The target was a response regulatory domain-containing protein from Pseudomonas.

Target sequence: MKLDIEGLSLSGKTVVVVEDDPTLQTLLVEILIELGAACDAFDNAEDALIHLMGLKSDCSLIVVDHGVPGSIKGMEFISMAHERWPGLPAILTSGYQLDASQVTPPVTYLFKPWSIDELAEAINQALSSASVPRVLPASSDHNAR

Starting minibinder sequence: QSFEEVFRELRREFEEELRGFPGEQAEEYMEDFIFLARVGEKEALRSLYESLVRRVKREAAAQ

Predicted complex (target, then binder):
Amino acid sequence: MKLDIEGLSLSGKTVVVVEDDPTLQTLLVEILIELGAACDAFDNAEDALIHLMGLKSDCSLIVVDHGVPGSIKGMEFISMAHERWPGLPAILTSGYQLDASQVTPPVTYLFKPWSIDELAEAINQALSSASVPRVLPASSDHNAR
Amino acid sequence: QSFEEVFRELRREFEEELRGFPGEQAEEYMEDFIFLARVGEKEALRSLYESLVRRVKREAAAQ
Repeated sequence: MKLDIEGLSLSGKTVVVVEDDPTLQTLLVEILIELGAACDAFDNAEDALIHLMGLKSDCSLIVVDHGVPGSIKGMEFISMAHERWPGLPAILTSGYQLDASQVTPPVTYLFKPWSIDELAEAINQALSSASVPRVLPASSDHNAR
Repeated sequence: QSFEEVFRELRREFEEELRGFPGEQAEEYMEDFIFLARVGEKEALRSLYESLVRRVKREAAAQ
């Protein structure tokens, strides 16, 4: 079955996924592969960061669950990655609603459970902000409407 | 135990881990460790170090 999200293709892009729920990880990877991505998935932030450091080609997008286990949480992982790759598109997923003060730009927020349309919009938002050092999440509602 | 003490301890351990590697490869791995020390906090540095060592051993075994 082909996923048909008009105007969205990840062909030629590498995406790193950090998600400890194996069912959700598999679903996310399958969607990203249908969009054309090469996908590398991890259940912890440490292994994902070490993997990013070893990549020969650029990573195009990281999709990271905030609540992953271990010493490094999803937001901390994104901050560490941005020290070496400050423009790296990043999506932070969470089962908890986070206000905008908890989300550090440039990060696109995606609240669980998400639909395929919501994931696609988050991917579009993250990729369109790739060259900007600082992005506030458009879907976060704090006082900046 | 200070961050500097943790860093020196782990660096010393890592240098021993790398003794069997070609110099260029050992330098690349050491640069990875230095980056992790720059971005990590004391307790995060240990977990990052353990993950790096697992990668190094995995790559050595794949030869």

Every structure described here, and the effect of every edit, was computed by a model rather than measured.

The first variant combined A44L and R54H in the binder's third helix. Ala44 had rested against the target's Ile72, and Arg54 had formed a salt bridge with the target's Asp47. It was predicted to bind worse than the starting design, which remained the reference. Leu44 reached the target's Glu46 and Ser71 as well as Ile72, but His54 found no steady partner, and the binder's Ser47 lost hold of Glu46. Histidine is shorter than arginine and usually uncharged, so the missing salt bridge was a plausible cost, as was crowding by the leucine.

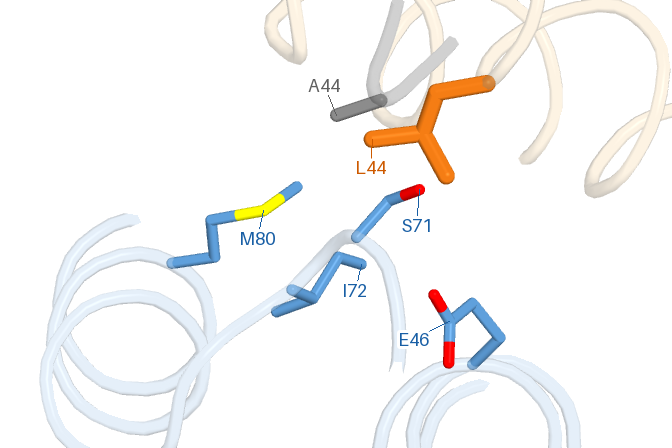
A44L near the target's Glu46, Ser71, Ile72 and Met80, with the old side chain gray, the new one orange and target residues blue. In every panel, a dashed line is a polar contact in that particular model; only those that persist from model to model count as bonds in the text.

L36Q and L48I changed two binder leucines. Leu36, in the second helix, had lain against the target's Leu49, Ile50 and Met53, while Leu48, in the third, had touched the target's Glu46, Leu49 and Ile72. Predicted affinity fell steeply, and the model could not place the binder with confidence. Glutamine brought a polar amide to a greasy surface, and isoleucine branches closer to the backbone than leucine does. Either could have spoiled the fit.

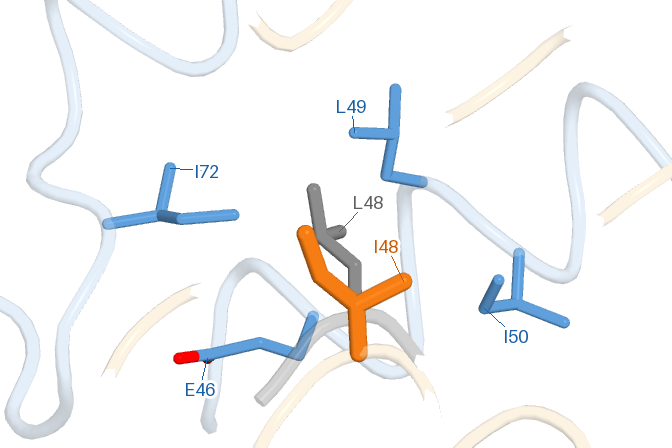
L48I with the target's Glu46, Leu49, Ile50 and Ile72.

L52G removed a third-helix side chain that had leaned on the target's Ile50. By the model, this variant was far less likely to bind, and no reliable arrangement of the complex emerged. Because the edit came alone, the loss could be assigned to position 52. Glycine offers no side chain to bury and also tends to loosen helices, so both the contact and the binder's fold may have suffered.

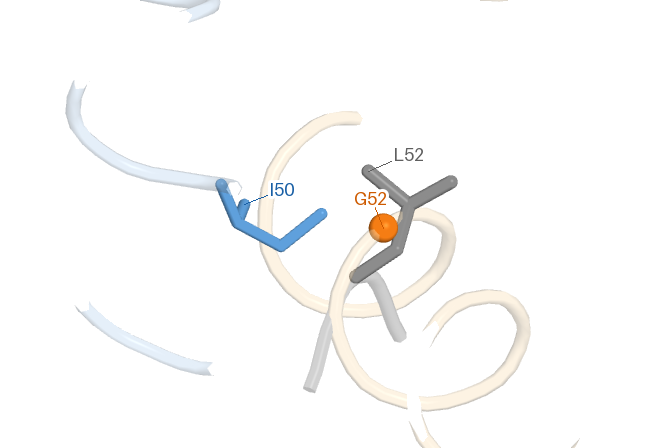
L52G beside the target's Ile50.

D32S was paired with L48Y. The binder's Asp32, in the second helix, had touched the target's Met53, and Leu48 had sat among the target's Glu46, Leu49 and Ile72. The pair was predicted to bind much worse, again without a trustworthy docked structure. Tyrosine may have been too bulky for the leucine's space, though shortening residue 32 and removing its charge could also have contributed.

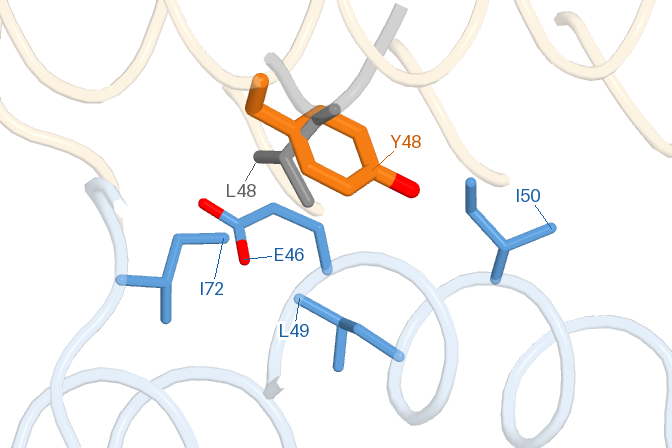
L48Y with the target's Glu46, Leu49, Ile50 and Ile72.

F35L and S47A made two binder side chains smaller. Phe35, in the second helix, had lain against the target's Met53 and Arg84, and Ser47, in the third, had hydrogen-bonded to the target's Glu46. Predicted affinity was lower. Leu35 kept the same partners, and Ala47 still touched Glu46 but could not hydrogen-bond to it. The loss of either the broad aromatic face or the hydroxyl might have been responsible.

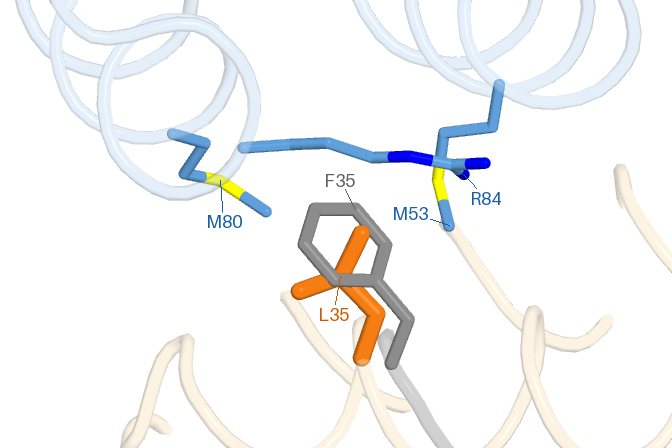
F35L with the target's Met53, Met80 and Arg84.

K42A replaced a lysine in the binder's third helix that had made no steady contact with the target. This variant was predicted to bind better and became the reference. Ala42 made no contact either, but the second helix engaged differently: Asp32 formed a salt bridge with the target's Arg84, Arg38 formed one with the target's Glu83, and Phe35 reached the target's Met80. The benefit was presumably indirect, perhaps because alanine favors a helix and steadied the binder's shape.

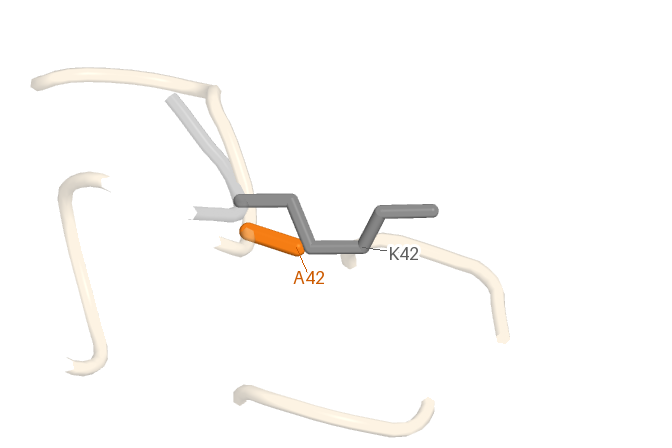
K42A, with the old binder laid onto the new pose and no target residue near enough to draw.

Next came A37S and A44V. The binder's Ala37, in the second helix, had no steady target partner, and Ala44 only grazed the target's Ser71 and Ile72. Predicted affinity was much lower than for the reference. Val44 settled against Ile72 and Ser37 stayed out of contact, while the binder's Ser47 left the target's Glu46. A new salt bridge between binder Glu28 and target Lys56 did not compensate. Serine and valine both suit helices less well than alanine, which may have mattered more than the added contacts.

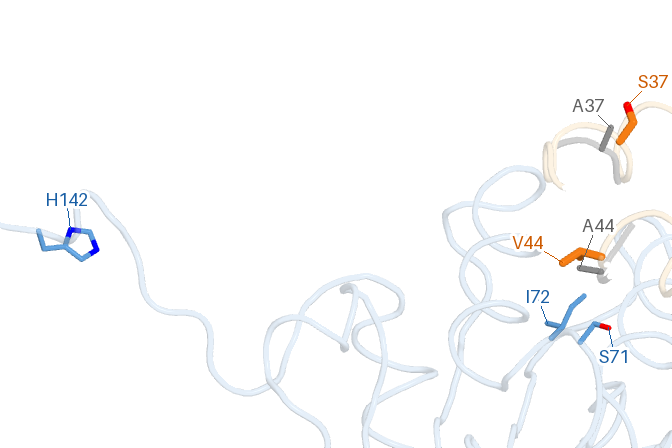
A44V and A37S with the target's Ser71, Ile72 and His142.

D32Q and R54K altered two charged binder residues. Asp32 had touched the target's Met53 and paired with its Arg84, while Arg54 had paired with the target's Asp47. The model judged this variant less likely to bind. Lys54 preserved the salt bridge to Asp47, whereas neutral Gln32 kept only the Met53 contact, and the binder's Phe35 slipped off the target's Met80. Losing the negative charge near Arg84 was a reasonable explanation, although lysine may also have been an imperfect substitute for arginine.

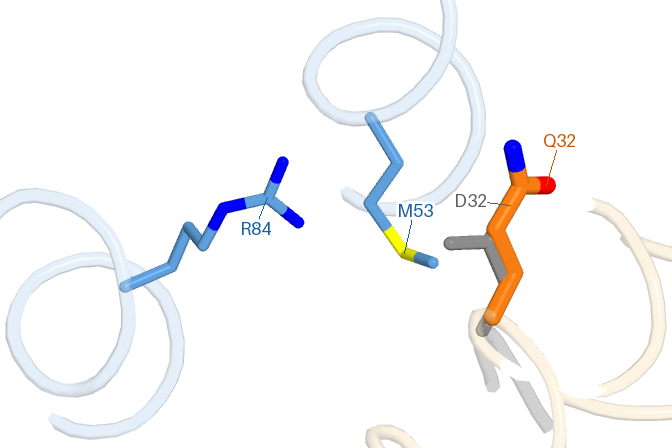
D32Q with the target's Met53 and Arg84.

E4R was combined with R38S. Glu4, in the binder's first helix, had no steady target contact, and Arg38 had formed the salt bridge with the target's Glu83. Predicted affinity was essentially unchanged, and the reference was kept. Arg4 remained out of contact, while Ser38 hydrogen-bonded to Glu83. A small polar group apparently could stand in for the charged one, at least alongside Arg4.

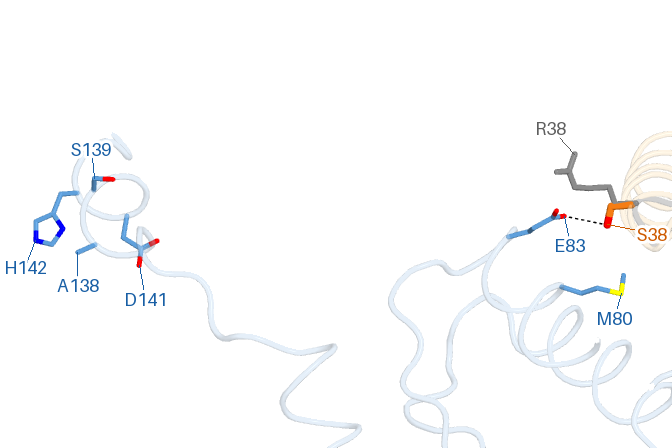
R38S with the target's Met80, Glu83, Ala138, Ser139, Asp141 and His142.

E4L and R38A put nonpolar residues at the same binder positions, replacing the unengaged Glu4 and the arginine paired with the target's Glu83. This variant was predicted to bind far worse. Neither new residue held a steady contact, and the binder's Phe35 lost the target's Met80. The contrast with serine suggested that Glu83 needed a polar partner at position 38, though a cost from Leu4 could not be excluded.

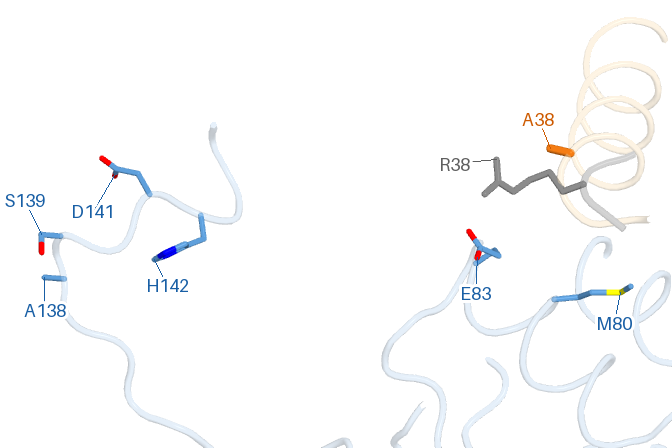
R38A with the target's Met80, Glu83, Ala138, Ser139, Asp141 and His142.

E4A then changed that first-helix glutamate alone, a residue with no lasting target partner. By the model, the binder was about as likely to bind as before, and the reference stood. Ala4 made no steady contact either. The glutamate thus seemed dispensable, which pointed further toward R38A as the cause of the previous loss.

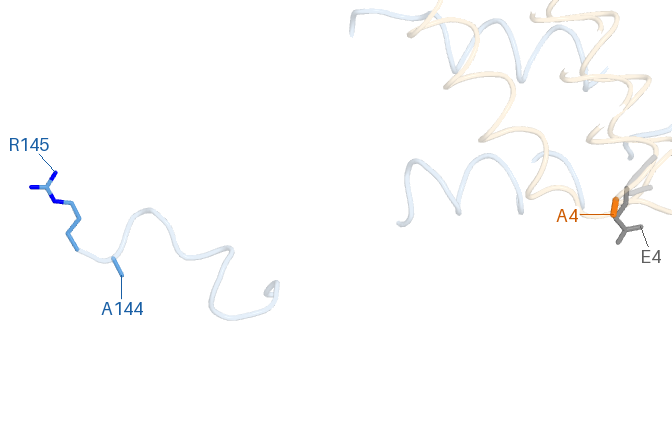
E4A with the target's Ala144 and Arg145.

E27R, in the binder's second helix, came with E41D, in the loop after it. Neither glutamate had touched the target steadily. Predicted affinity was higher, and both edits entered the reference. The new residues also stayed out of contact, but the binder's Ser47 gained a hydrogen bond to the target's Ser71. A less negative binder might have suited the acidic residues at this site, or aspartate might have shaped the loop favorably. The contacts did not reveal which edit helped.

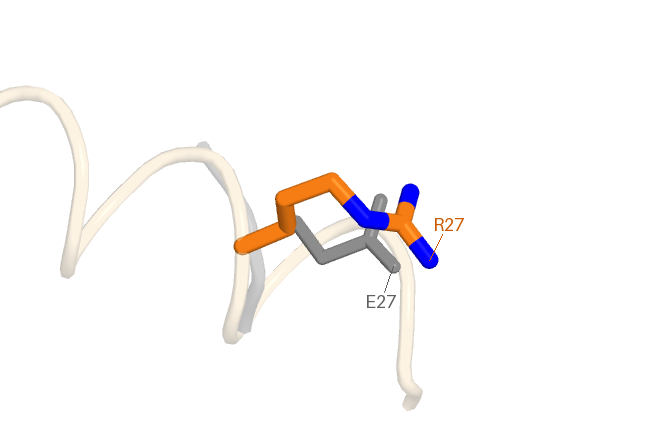
E27R, with no target residue near enough to draw.

D32E lengthened the binder's acidic side chain, which in the current reference touched only the target's Met53. The variant was predicted to bind about equally well and was not adopted. Glu32 kept that contact, so the position appeared to accept either acid. The binder's Leu36 lost the target's Leu49, as it had with E4A, without evident cost.

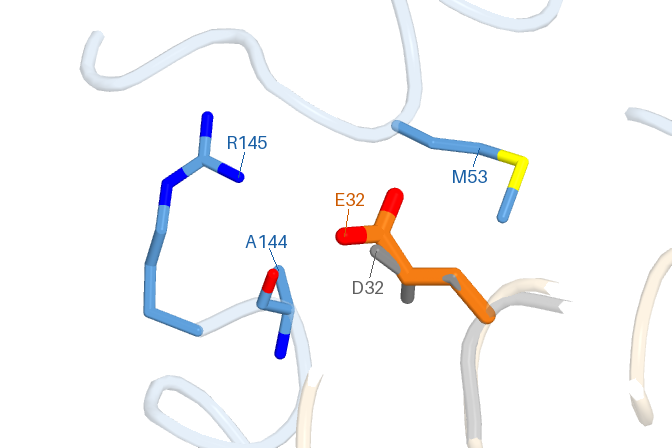
D32E with the target's Met53, Ala144 and Arg145, the old binder laid onto the new pose.

R38A and L52N replaced the binder's partners for the target's Glu83 and Ile50, respectively. The model rated the result much less likely to bind. Ala38 only brushed the target's Met80 and Glu83. Asn52 still met Ile50, but the binder's Arg55 lost its hydrogen bond to that residue's backbone, and the binder's Ser47 lost its bond to the target's Ser71. Both edits were suspect, since one left an acid unpaired and the other set a polar group against a hydrophobic side chain.

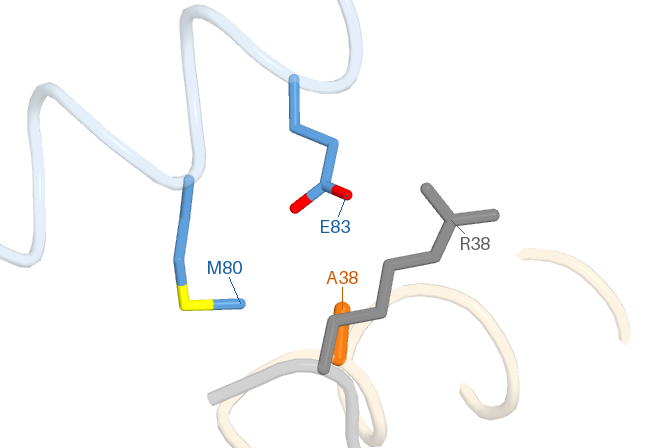
R38A with the target's Met80 and Glu83.

L52Y and R54T both lay in the binder's third helix, where Leu52 had touched the target's Ile50 and Arg54 had paired with the target's Asp47. Predicted affinity dropped sharply. Tyr52 stayed on Ile50, but Thr54 had no steady partner, and the binder's Ser47 and Ser51 both came away from the target's Glu46. The large ring may have displaced the helix, while the short, neutral threonine could not replace the salt bridge.

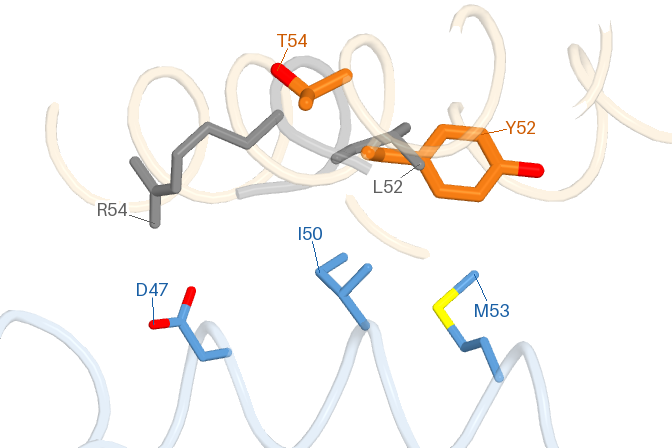
L52Y and R54T with the target's Asp47, Ile50 and Met53.

A44V and S47A were then tried together. The binder's Ala44 had touched the target's Ile72, and Ser47 had rested on the target's Glu46 while hydrogen-bonding to its Ser71. This combination was predicted to bind worse. Val44 kept the Ile72 contact, but Ala47 scarcely reached either partner. Each edit had already appeared in a variant with lower predicted affinity, consistent with a preference for alanine at 44 and a hydroxyl at 47, though neither was tested alone.

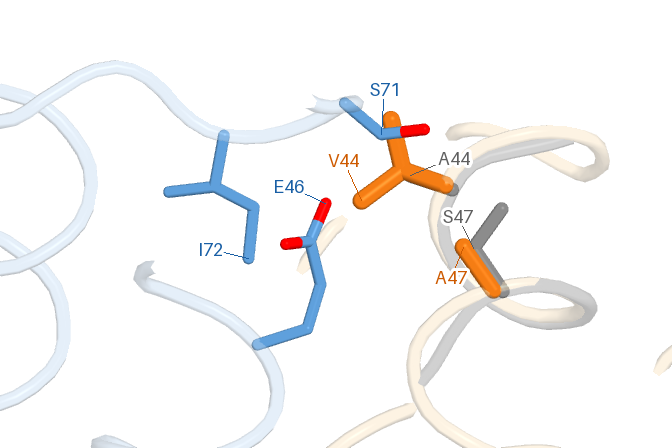
S47A and A44V with the target's Glu46, Ser71 and Ile72, the old binder laid onto the new pose.

S51M and R55L made the binder's third helix more hydrophobic. Ser51 had touched the target's Glu46 and Ile50 and hydrogen-bonded to its Asp47, while Arg55 had lain along Ile50 and bonded to its backbone. The variant was far less likely to bind, by the model. Met51 and Leu55 both touched Ile50, and Leu55 reached the target's Gly54, but the hydrogen bonds were gone, as was the salt bridge from binder Arg54 to Asp47. Extra nonpolar contact evidently did not make up for these polar interactions.

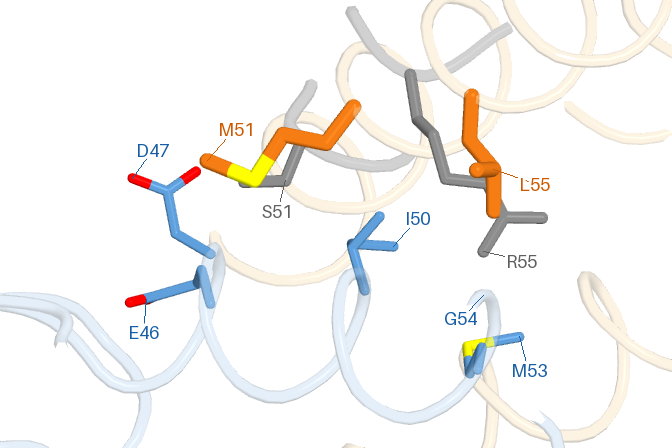
S51M and R55L with the target's Glu46, Asp47, Ile50, Met53 and Gly54.

D32E returned alongside E50R. The binder's Asp32 had touched the target's Met53, and Glu50, in the third helix, had no steady target contact. The variant was predicted to bind better and became the reference. Glu32 stayed on Met53, and Arg50 gained no steady partner. Since D32E alone had made little difference, the gain probably came from E50R, by itself or in combination. Reversing a negative charge on the helix facing the target's Glu46 and Asp47 may have helped at a distance.

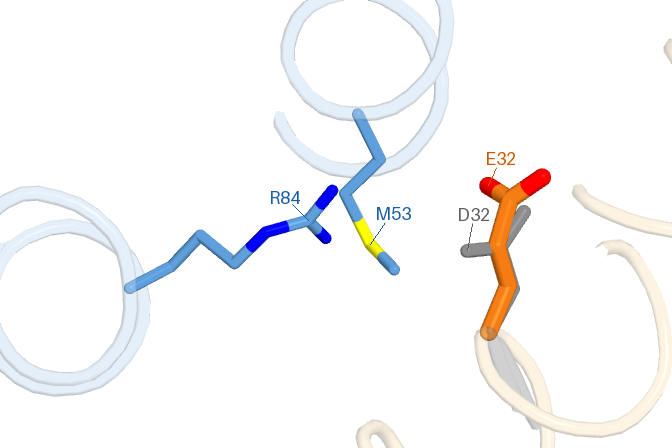
D32E with the target's Met53 and Arg84.

That variant was the best overall. It carried E27R, D32E, E41D, K42A and E50R, had a confidently modelled interface, and was predicted to bind far better than the starting design.

Final minibinder sequence: QSFEEVFRELRREFEEELRGFPGEQAREYMEEFIFLARVGDAEALRSLYRSLVRRVKREAAAQ

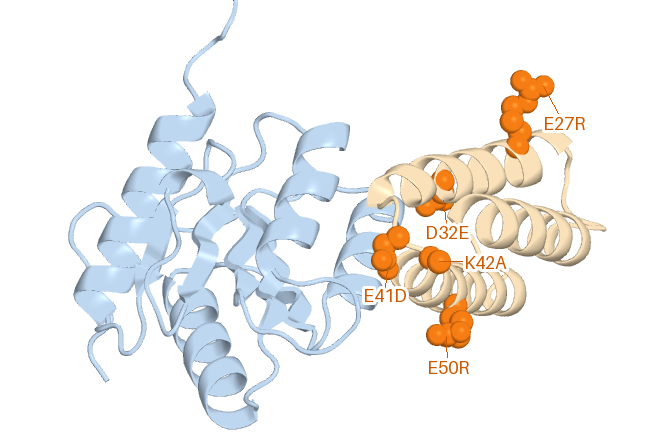
The final complex, with the target pale blue, the binder pale orange and side chains that differ from the start shown as orange spheres.

The predictions favored a hydrophobic center on the binder's second and third helices: Phe35, Leu36, Val39, Leu48 and Leu52, covering the target's Leu49, Ile50, Met53, Ile72 and Met80. Every variant that changed one of the leucines had much lower predicted affinity, although only Leu52 was tested alone. Glycine, polar residues and bulky rings were poor bets at those leucine positions.

Around that center, the model favored polar partners for the target's acids: binder Arg38, or possibly serine, for Glu83, Ser47 beside Glu46, and Ser51 and Arg54 for Asp47. It also favored binder Arg55 bonding to the target's Ile50 backbone, either acid at binder position 32, and a small alanine at 44. Most of these preferences rested on paired edits. Trading the rim's hydrogen bonds and salt bridges for nonpolar side chains was disfavored. The predicted gains came from keeping these contacts while editing residues outside them, twice in variants that turned a glutamate into an arginine.